User: What chemical problem does this site on bacterial thioredoxin pose for an antibody Fv?

Target: MVITCPSCQAKNAVEAGKLDKEPVCGKCQAKLPMPDAPVELGDSDFDKIVKESKLPVLVDFWAPWCGPCRMMSPILENMAKKYAGKLLVAKLNTDDNPQTPASFGIRGIPTMILFRGGQEASRQVGAVPEAMLEKMVGVA

Starting Fv: VH: QVQLVQSGAEVKKPGASVKVSCKASGYSFTVNNINWVRQAPGQGLEWIGWIRLGLLRIKYNEKFKGRVTMTRDTSISTAYMELSRLRSDDTAVYYCATLLKEKKRLKFYWGQGTLVTVSS VL: DIQMTQSPSSLSASVGDRVTITCKASQNIDRWLAWFQQKPGKAPKALIYSADKLQSGVPSRFSGSGSGTDFTLTISSLQPEDFATYYCQQYGFSPSTFGQGTKLEIK

The two are predicted to dock like this:
């Protein structure tokens, strides 16, 4: 995954499995923050990130035209901040990445899927309150 | 260059099994699905199934359920499709195919095809 | 499963003609439709992806349109090398499905 250095703005490729190792910027050596906003996933990097992450990964399958998906955006932003270091929150735009939704049987959006150790642990179809997602993930 | 290279043609008797290989090169093998498609002589394209190579998920066309098995060997970037209890109407060219995202574009790649002939 | 129905099943045309082939899905497949050209003894070649996007290296006389359930492939001025069989495929849903094909022959 890519993390932007807050000091020098350099983009750093950091393995999902190494987020707990306090990575530093390759350019300026500043400590890189844990992801505190949803990360973008696509068809090309989904399996690698989900498989390698030592944190649970909550993935929001969404599209720009989807009204209920827009309702979930602030909830996911908040959860990413609130549970940084405990939960990796991710989003996949289904308009740009059709293969992954097809493979996971996504028939409606938004759909949120929780992954643990590379395996689907649970899913929620449709927009829901933050408390419901927190309960599903086990962080609240 | 992205390339899918399949195993050679095979002649089989009814009741036997065939295993077709598809070796990928020019991209990271586990970032995509491999689809298997066949075409009987003079007929259209028929989807057999896909295998998602990273997280290892598989979907088969119900027509072939119980007779088809898809596997992969990531150490040699090769996917396999095995069809058992062959019948004469399984005579077809078998293709592997993938759809890759290259920047903001999608591109289909097809193997060259493997002719499987089932005859008594 | 999503059924893909092509029309016509076969078509005769002359060089220079405008040709239109349609593909209808039994359910909404959004824009996740591709068009392929296949010549005898060859693997299919992609022409169009995402309903209306031209594959790299494909001549601009080919175009696609549609979304949802109704899709069209158009060849604006038929060339000798365009005589082939054409297939549509939906790839947004599993199982992926193909149309039955349209054979385009020289008149």
């Amino acid at each position: 995954m890519v993390i932007t250095c807050p000091s020098c703005q350099a983009k750093n490729a950091v393995e999902a499995g190494k987020l707990d190792k306090e990575p530093v910027c390759g350019k300026c050596q500043a400590k890189l923050p844990m992801p505190d906003a949803p990360v973008e996933l696509g068809d090309s990097d989904f399996d690698k990130i989900v498989k390698e992450s030592k944190l649970p990964v909550l993935v929001d399958f969404w599209a720009p035209w989807c009204g209920p998906c827009r309702m979930m955006s602030p909830i996911l932003e908040n959860m990413a901040k609130k549970y940084a270091g405990k939960l990796l929150v991710a989003k996949l735009n289904t308009d740009d990445n059709p293969q992954t939704p097809a493979s996971f049987g996504i028939r409606g959006i938004p759909t949120m899927i929780l992954f643990r150790g590379g395996q689907e642990a649970s899913r929620q179809v449709g927009a829901v309150p933050e408390a419901m997602l927190e309960k599903m993930v086990g962080v609240a | 260059q992205v390339q899918l290279v399949q195993s050679g043609a095979e002649v089989k008797k009814p009741g036997a099994s065939v295993k077709v290989s598809c070796k990928a090169s020019g991209y990271s093998f586990t970032v995509n699905n491999i689809n298997w498609v066949r075409q009987a002589p003079g007929q259209g394209l028929e989807w057999i199934g896909w295998i998602r190579l990273g997280l290892l998920r598989i979907k088969y066309n119900e027509k072939f359920k119980g007779r088809v098995t898809m596997t992969r060997d990531t150490s040699i970037s090769t996917a396999y499709m095995e069809l058992s209890r062959l019948r004469s109407d399984d005579t077809a060219v078998y293709y592997c195919a993938t759809l890759l995202k290259e920047k903001k574009r999608l591109k289909f790649y097809w193997g060259q095809g493997t002719l499987v002939t089932v005859s008594s | 499963d999503i059924q893909m129905t092509q029309s016509p099943s076969s078509l005769s045309a002359s060089v220079g003609d405008r040709v239109t082939i349609t593909c209808k899905a039994s359910q909404n497949i959004d824009r996740w439709l591709a068009w392929f050209q296949q010549k005898p003894g060859k693997a299919p070649k992609a022409l169009i992806y995402s309903a209306d996007k031209l594959q790299s290296g494909v001549p601009s006389r080919f175009s696609g349109s549609g979304s949802g359930t109704d899709f069209t492939l158009t060849i604006s001025s038929l060339q000798p090398e365009d005589f082939a069989t054409y297939y549509c495929q939906q790839y947004g849903f599993s199982p992926s499905t193909f149309g039955q094909g349209t054979k385009l022959e020289i008149k």

Advisor: The surface mixes acidic and polar side chains with a few hydrophobic ones, so a binder must cover greasy patches while replacing the hydrogen bonds that water supplies. All structures and binding effects here are computed, not measured. Numbering runs sequentially along each chain, without an antibody numbering scheme.

User: The starting Fv is the parent sequence. What do heavy-chain Gly54Ser and Arg57Tyr do with light-chain Gly92Asp?

Advisor: Predicted binding is much weaker. In the parent, Gly54's backbone hydrogen-bonds to target Asp47, Arg57 rests on target Phe104, and Gly92 grazes target Ala102. The variant has no reliable pose, so contacts cannot identify the cause.

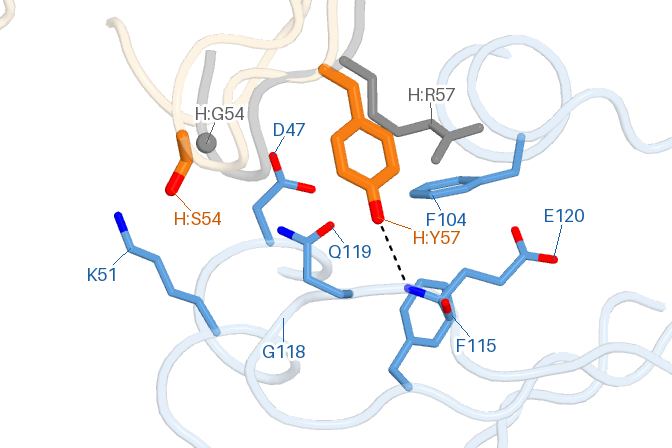
Heavy-chain Arg57Tyr and Gly54Ser near target Asp47, Lys51 and Phe104, with old side chains gray, new ones orange and target residues blue. Each close-up shows one of several predicted models, with close polar atoms joined by dashes; the description keeps to bonds found in a majority of the models.

User: What about heavy-chain Leu99Thr and Lys101Arg with light-chain Asp30Met?

Advisor: Predicted affinity is about unchanged, so the parent stays. Thr99 keeps a backbone hydrogen bond to target Gln99 but loses leucine's packing. Arg101 gains a salt bridge to target Asp96 while losing the bond to Asn97. Met30 removes a negative charge near target Asp95 and lies against Trp65 and Gly108.

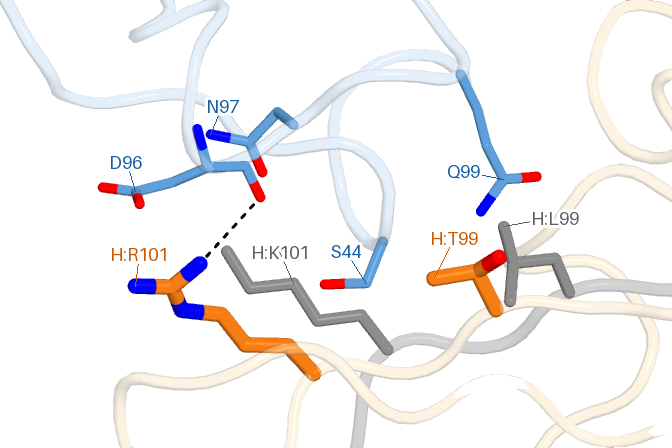
Heavy-chain Lys101Arg and Leu99Thr with target Asp96, Asn97 and Gln99.

User: And heavy-chain Leu99Thr and Lys101Arg alone?

Advisor: The pair underperforms in silico. Thr99 touches target Gln99 without the hydrogen bond, and Arg101 bonds only to target Asp96's backbone. Comparing the two trials suggests that light-chain Asp30Met offsets this pair's cost, perhaps by relieving repulsion.

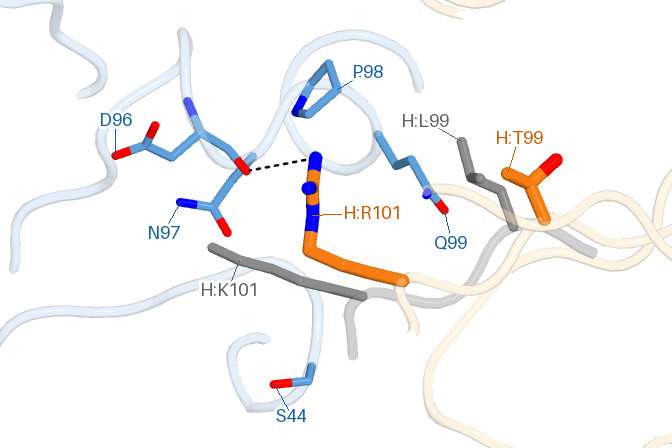
Heavy-chain Lys101Arg and Leu99Thr beside target Asp96 through Gln99.

User: How does heavy-chain Leu99Trp fare with light-chain Arg31Leu and Phe93Leu?

Advisor: Predicted affinity is far lower. Trp99 and Leu93 retain contact with target Gln99 and Arg107, respectively. Leu31 trades a salt bridge with target Asp95 for contact with Trp65, and heavy-chain Lys101 loses its bond to target Asp96. Those polar losses may contribute.

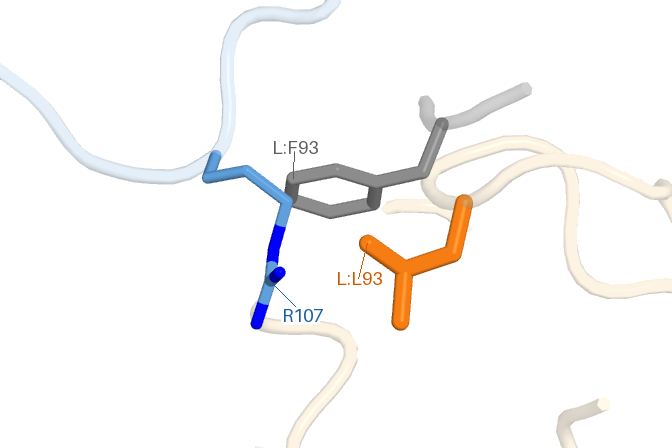
Light-chain Phe93Leu beside target Arg107, with the old binder laid onto the new pose.

User: What happens with heavy-chain Arg52Gln, Leu55Phe and Leu106Asn?

Advisor: They are predicted to diminish binding sharply, leaving no dependable pose. In the parent's CDR-H2, Arg52 forms a salt bridge to target Asp47 and hydrogen bonds to Thr100 and Ser103, while Leu55 nestles against target Phe46, Val50 and Lys51. Glutamine lacks the charge, and phenylalanine may fit poorly. Leu106 only brushes target Pro98.

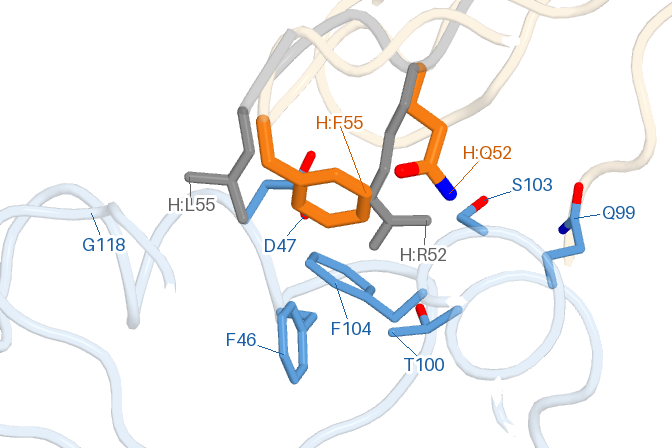
Heavy-chain Leu55Phe and Arg52Gln near target Phe46, Asp47 and Ser103, with the variant laid onto the parent's pose.

User: And heavy-chain Asn33His with Gly54Ser?

Advisor: Predicted binding is weaker. His33 exchanges a hydrogen bond to target Ser103 for packing and a backbone bond to Gln99. Ser54 shifts its hydrogen bonding from target Asp47 to Lys51. Heavy-chain Arg52 and Leu55 lose contact with target Phe104 and Val50, respectively, possibly outweighing the gains.

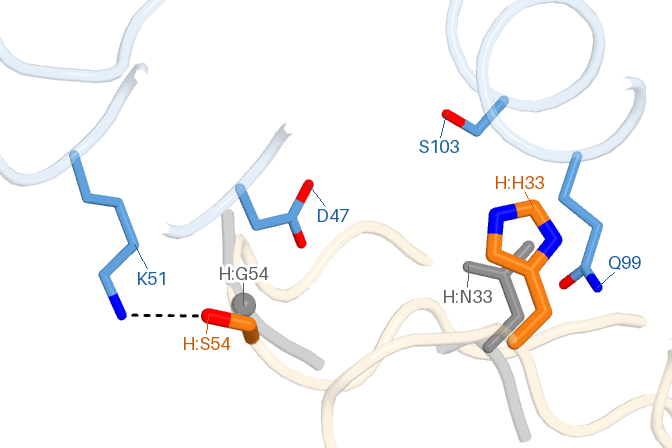
Heavy-chain Asn33His and Gly54Ser with target Asp47, Lys51, Gln99 and Ser103.

User: What do heavy-chain Asn33Leu, Trp50Leu and Arg52Val do?

Advisor: Predicted affinity is lower, and the pose shifts. Leu33 meets target Gln99 instead of Ser103, and Leu50 still covers Ser103. Val52 cannot reproduce arginine's polar bonds. Heavy-chain Arg57 takes over the salt bridge to target Asp47, but Leu55 leaves target Phe46, Val50 and Gly118, suggesting incomplete compensation.

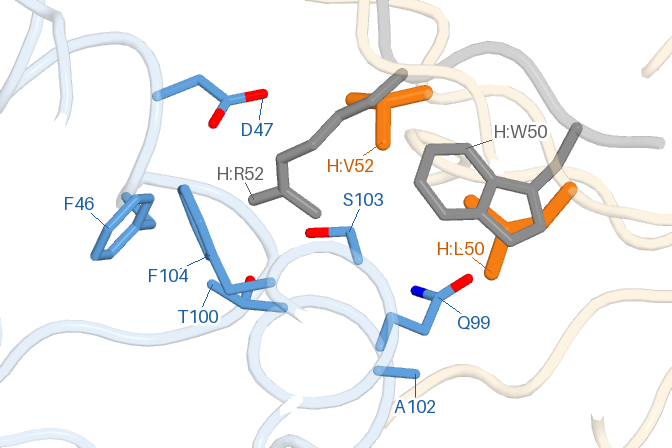
Heavy-chain Arg52Val and Trp50Leu near target Asp47, Ala102 and Ser103.

User: What about heavy-chain Asn33Asp and Leu55Gly with light-chain Tyr91Asn?

Advisor: This variant underperforms badly in silico, with no trustworthy pose. Glycine removes the side chain covering target Phe46 and Val50, and Asp33 brings negative charge toward an acidic surface. Either could hurt. The parent's Tyr91 only skims target Pro98 and Ala102.

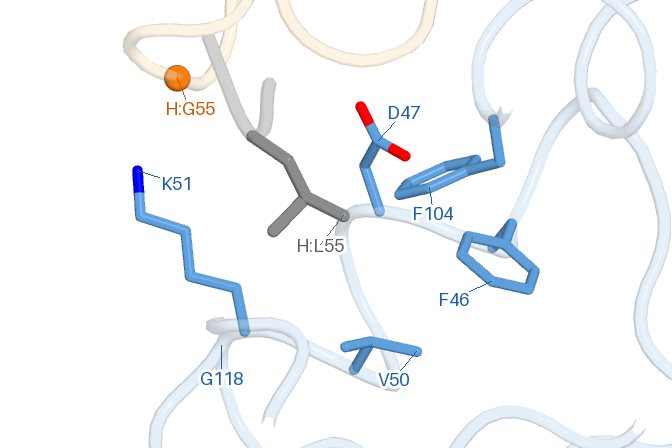
Heavy-chain Leu55Gly near target Phe46, Val50 and Lys51, with the variant laid onto the parent's pose.

User: And heavy-chain Trp50Asn, Arg52His and Arg57Val?

Advisor: Predicted binding is far weaker, and the pose is uncertain. The original side chains cover target Ser103 and Phe104 and pair with Asp47. Their shorter, largely uncharged replacements probably cannot do the same.

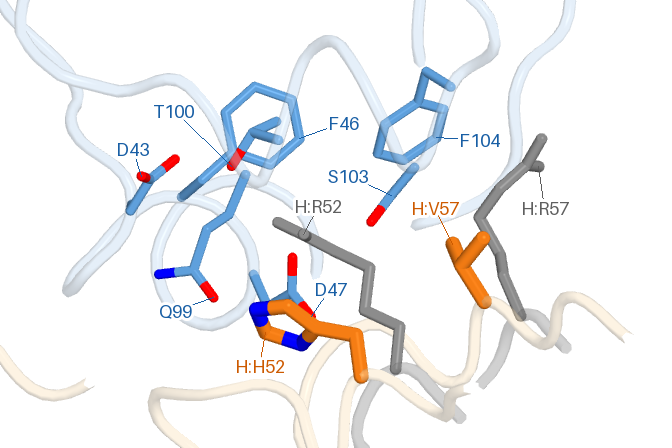
Heavy-chain Arg52His and Arg57Val near target Asp47, Ser103 and Phe104, with the variant laid onto the parent's pose.

User: How do heavy-chain Asn33Leu and Leu106Gln fare?

Advisor: They are predicted to boost binding and become part of the parent sequence. Leu33 gives up the hydrogen bond to target Ser103 and lightly touches it and Gln99. Gln106, like leucine, just grazes target Pro98. Light-chain Arg31 gains a bond to target Asp95's backbone, but other contacts disappear, leaving the improvement poorly explained.

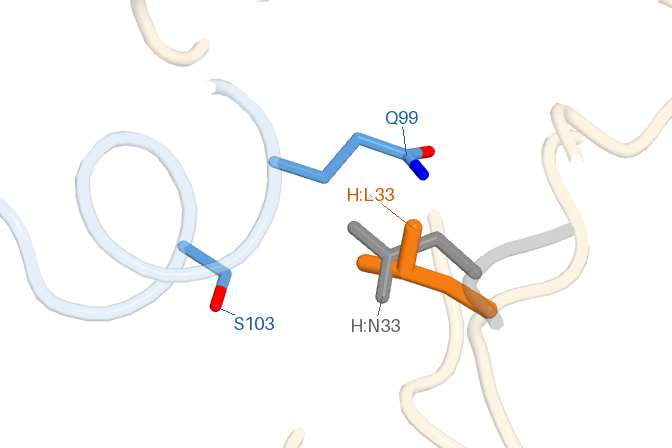
Heavy-chain Asn33Leu with target Gln99 and Ser103.

User: What about heavy-chain Gly54Ile and Lys101Arg with light-chain Pro95Thr?

Advisor: Predicted affinity is higher, and all three carry forward. Ile54 replaces a backbone hydrogen bond with packing against target Asp47 and Lys51, whose side chains have nonpolar stretches. Arg101 lies along target Asp96 and Asn97, and its backbone bonds to Ser44. Position 95 makes no steady contact either way. Added packing may help, though Arg101 also appeared in variants that did not improve.

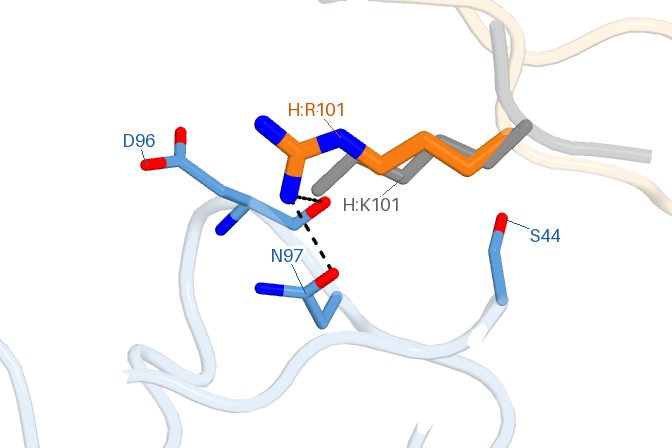
Heavy-chain Lys101Arg with target Ser44, Asp96 and Asn97.

User: And heavy-chain Arg57Gly and Arg101Asn with light-chain Ser94Trp?

Advisor: Predicted binding is essentially the same, so the parent stands. Gly57 loses contact with target Ser103 and Phe104, but Trp94, where serine merely grazed Ala102, now covers both. Asn101 hydrogen-bonds to target Asp96 and Asn97 with less packing. Gains and losses may cancel.

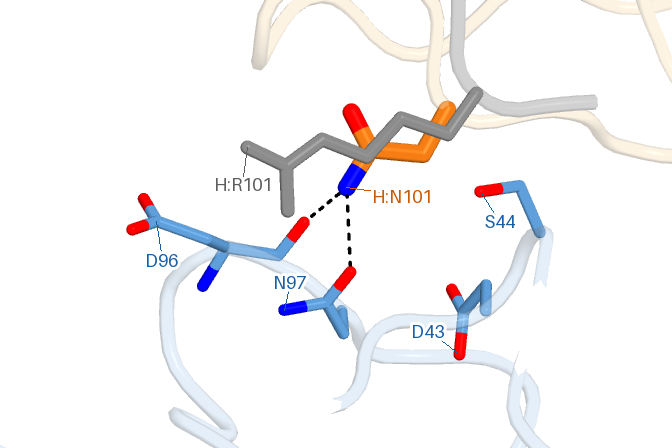
Heavy-chain Arg101Asn with target Ser44, Asp96 and Asn97.

User: What do heavy-chain Ile54Leu and Leu99Tyr do with light-chain Arg31Ser?

Advisor: They are predicted to diminish binding greatly. Leu54 still meets target Asp47 and Lys51, and Tyr99 leans more fully on target Gln99. Ser31 loses the salt bridge to target Asp95, while heavy-chain Asn32 and Arg101 lose bonds to target Asp43 and Ser44, respectively. Tyrosine's bulk may disturb its neighbors.

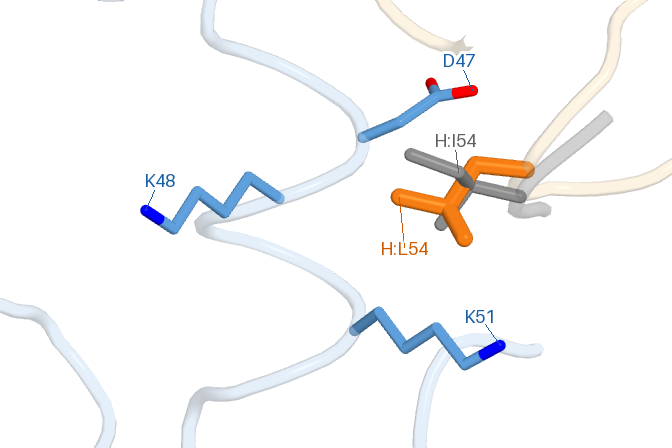
Heavy-chain Ile54Leu with target Asp47, Lys48 and Lys51.

User: What about heavy-chain Thr30Ser with light-chain Trp32Ala and Phe93Met?

Advisor: The trio outperforms in silico and joins the parent sequence. Ser30 newly touches target Ser44, Ala32 gives up target Asp95 and Pro98, and Met93 remains peripheral. Heavy-chain Asn32, Arg52 and Leu99 gain contacts, suggesting that the heavy chain seats better. Light-chain Arg31 loses its salt bridge, which therefore seems dispensable here.

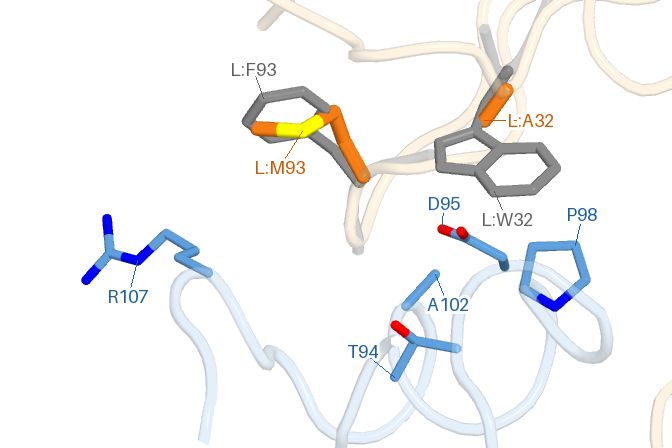
Light-chain Trp32Ala and Phe93Met near target Asp95, Pro98, Ala102 and Arg107.

User: And heavy-chain Leu33Asn with Ile54Gly?

Advisor: Predicted binding is much weaker, so the parent stays. These reversions restore hydrogen bonds to target Ser103 and Asp47 but sacrifice their packing on Gln99, Asp47 and Lys51. Heavy-chain Ser30 and Asn32 also lose contacts. Together, the aliphatic residues appear more valuable than those bonds.

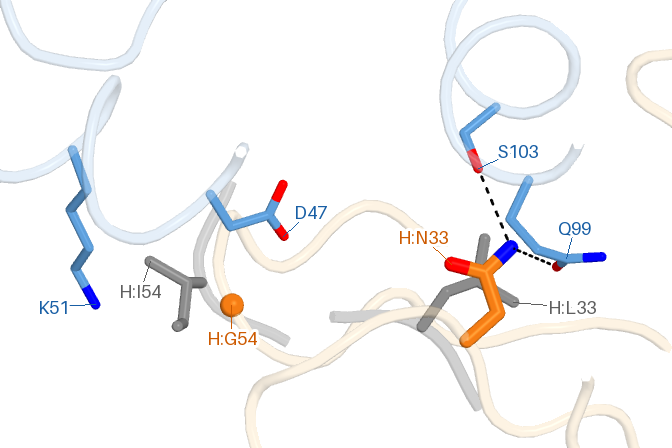
Heavy-chain Ile54Gly and Leu33Asn with target Asp47, Lys51, Gln99 and Ser103.

User: Which design is best, and what does this target want?

Advisor: The best carries heavy-chain Thr30Ser, Asn33Leu, Gly54Ile, Lys101Arg and Leu106Gln, plus light-chain Trp32Ala, Phe93Met and Pro95Thr. Its predicted binding is far stronger than the starting Fv's, with a confidently modelled interface.

Final Fv: VH: QVQLVQSGAEVKKPGASVKVSCKASGYSFSVNLINWVRQAPGQGLEWIGWIRLILLRIKYNEKFKGRVTMTRDTSISTAYMELSRLRSDDTAVYYCATLLREKKRQKFYWGQGTLVTVSS VL: DIQMTQSPSSLSASVGDRVTITCKASQNIDRALAWFQQKPGKAPKALIYSADKLQSGVPSRFSGSGSGTDFTLTISSLQPEDFATYYCQQYGMSTSTFGQGTKLEIK

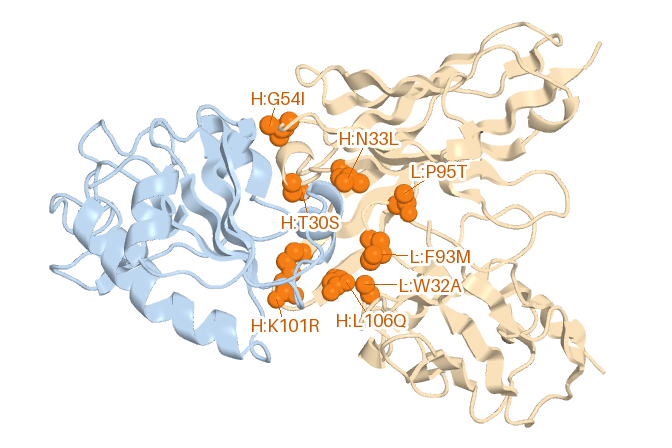
The final complex, with the target pale blue, the binder pale orange and side chains that differ from the start as orange spheres.

The predictions favor an interface carried by the heavy chain. Arg52 supplies charge and hydrogen bonding for target Asp47 and Ser103, with Trp50 alongside, while Leu55 covers target Phe46, Val50 and Phe104. Aliphatic side chains suit heavy-chain positions 33, 54 and 99, against target Gln99, Asp47, Lys51 and Pro98. Heavy-chain Arg57 and Arg101 pair with target Glu120 and Asp96, respectively, but appear replaceable when other contacts compensate.

The predictions disfavor replacing heavy-chain Arg52 or Leu55, putting large aromatics at heavy-chain 99, and probably placing acidic residues near target Asp95. Because every trial combines mutations, these preferences for individual positions remain inferences.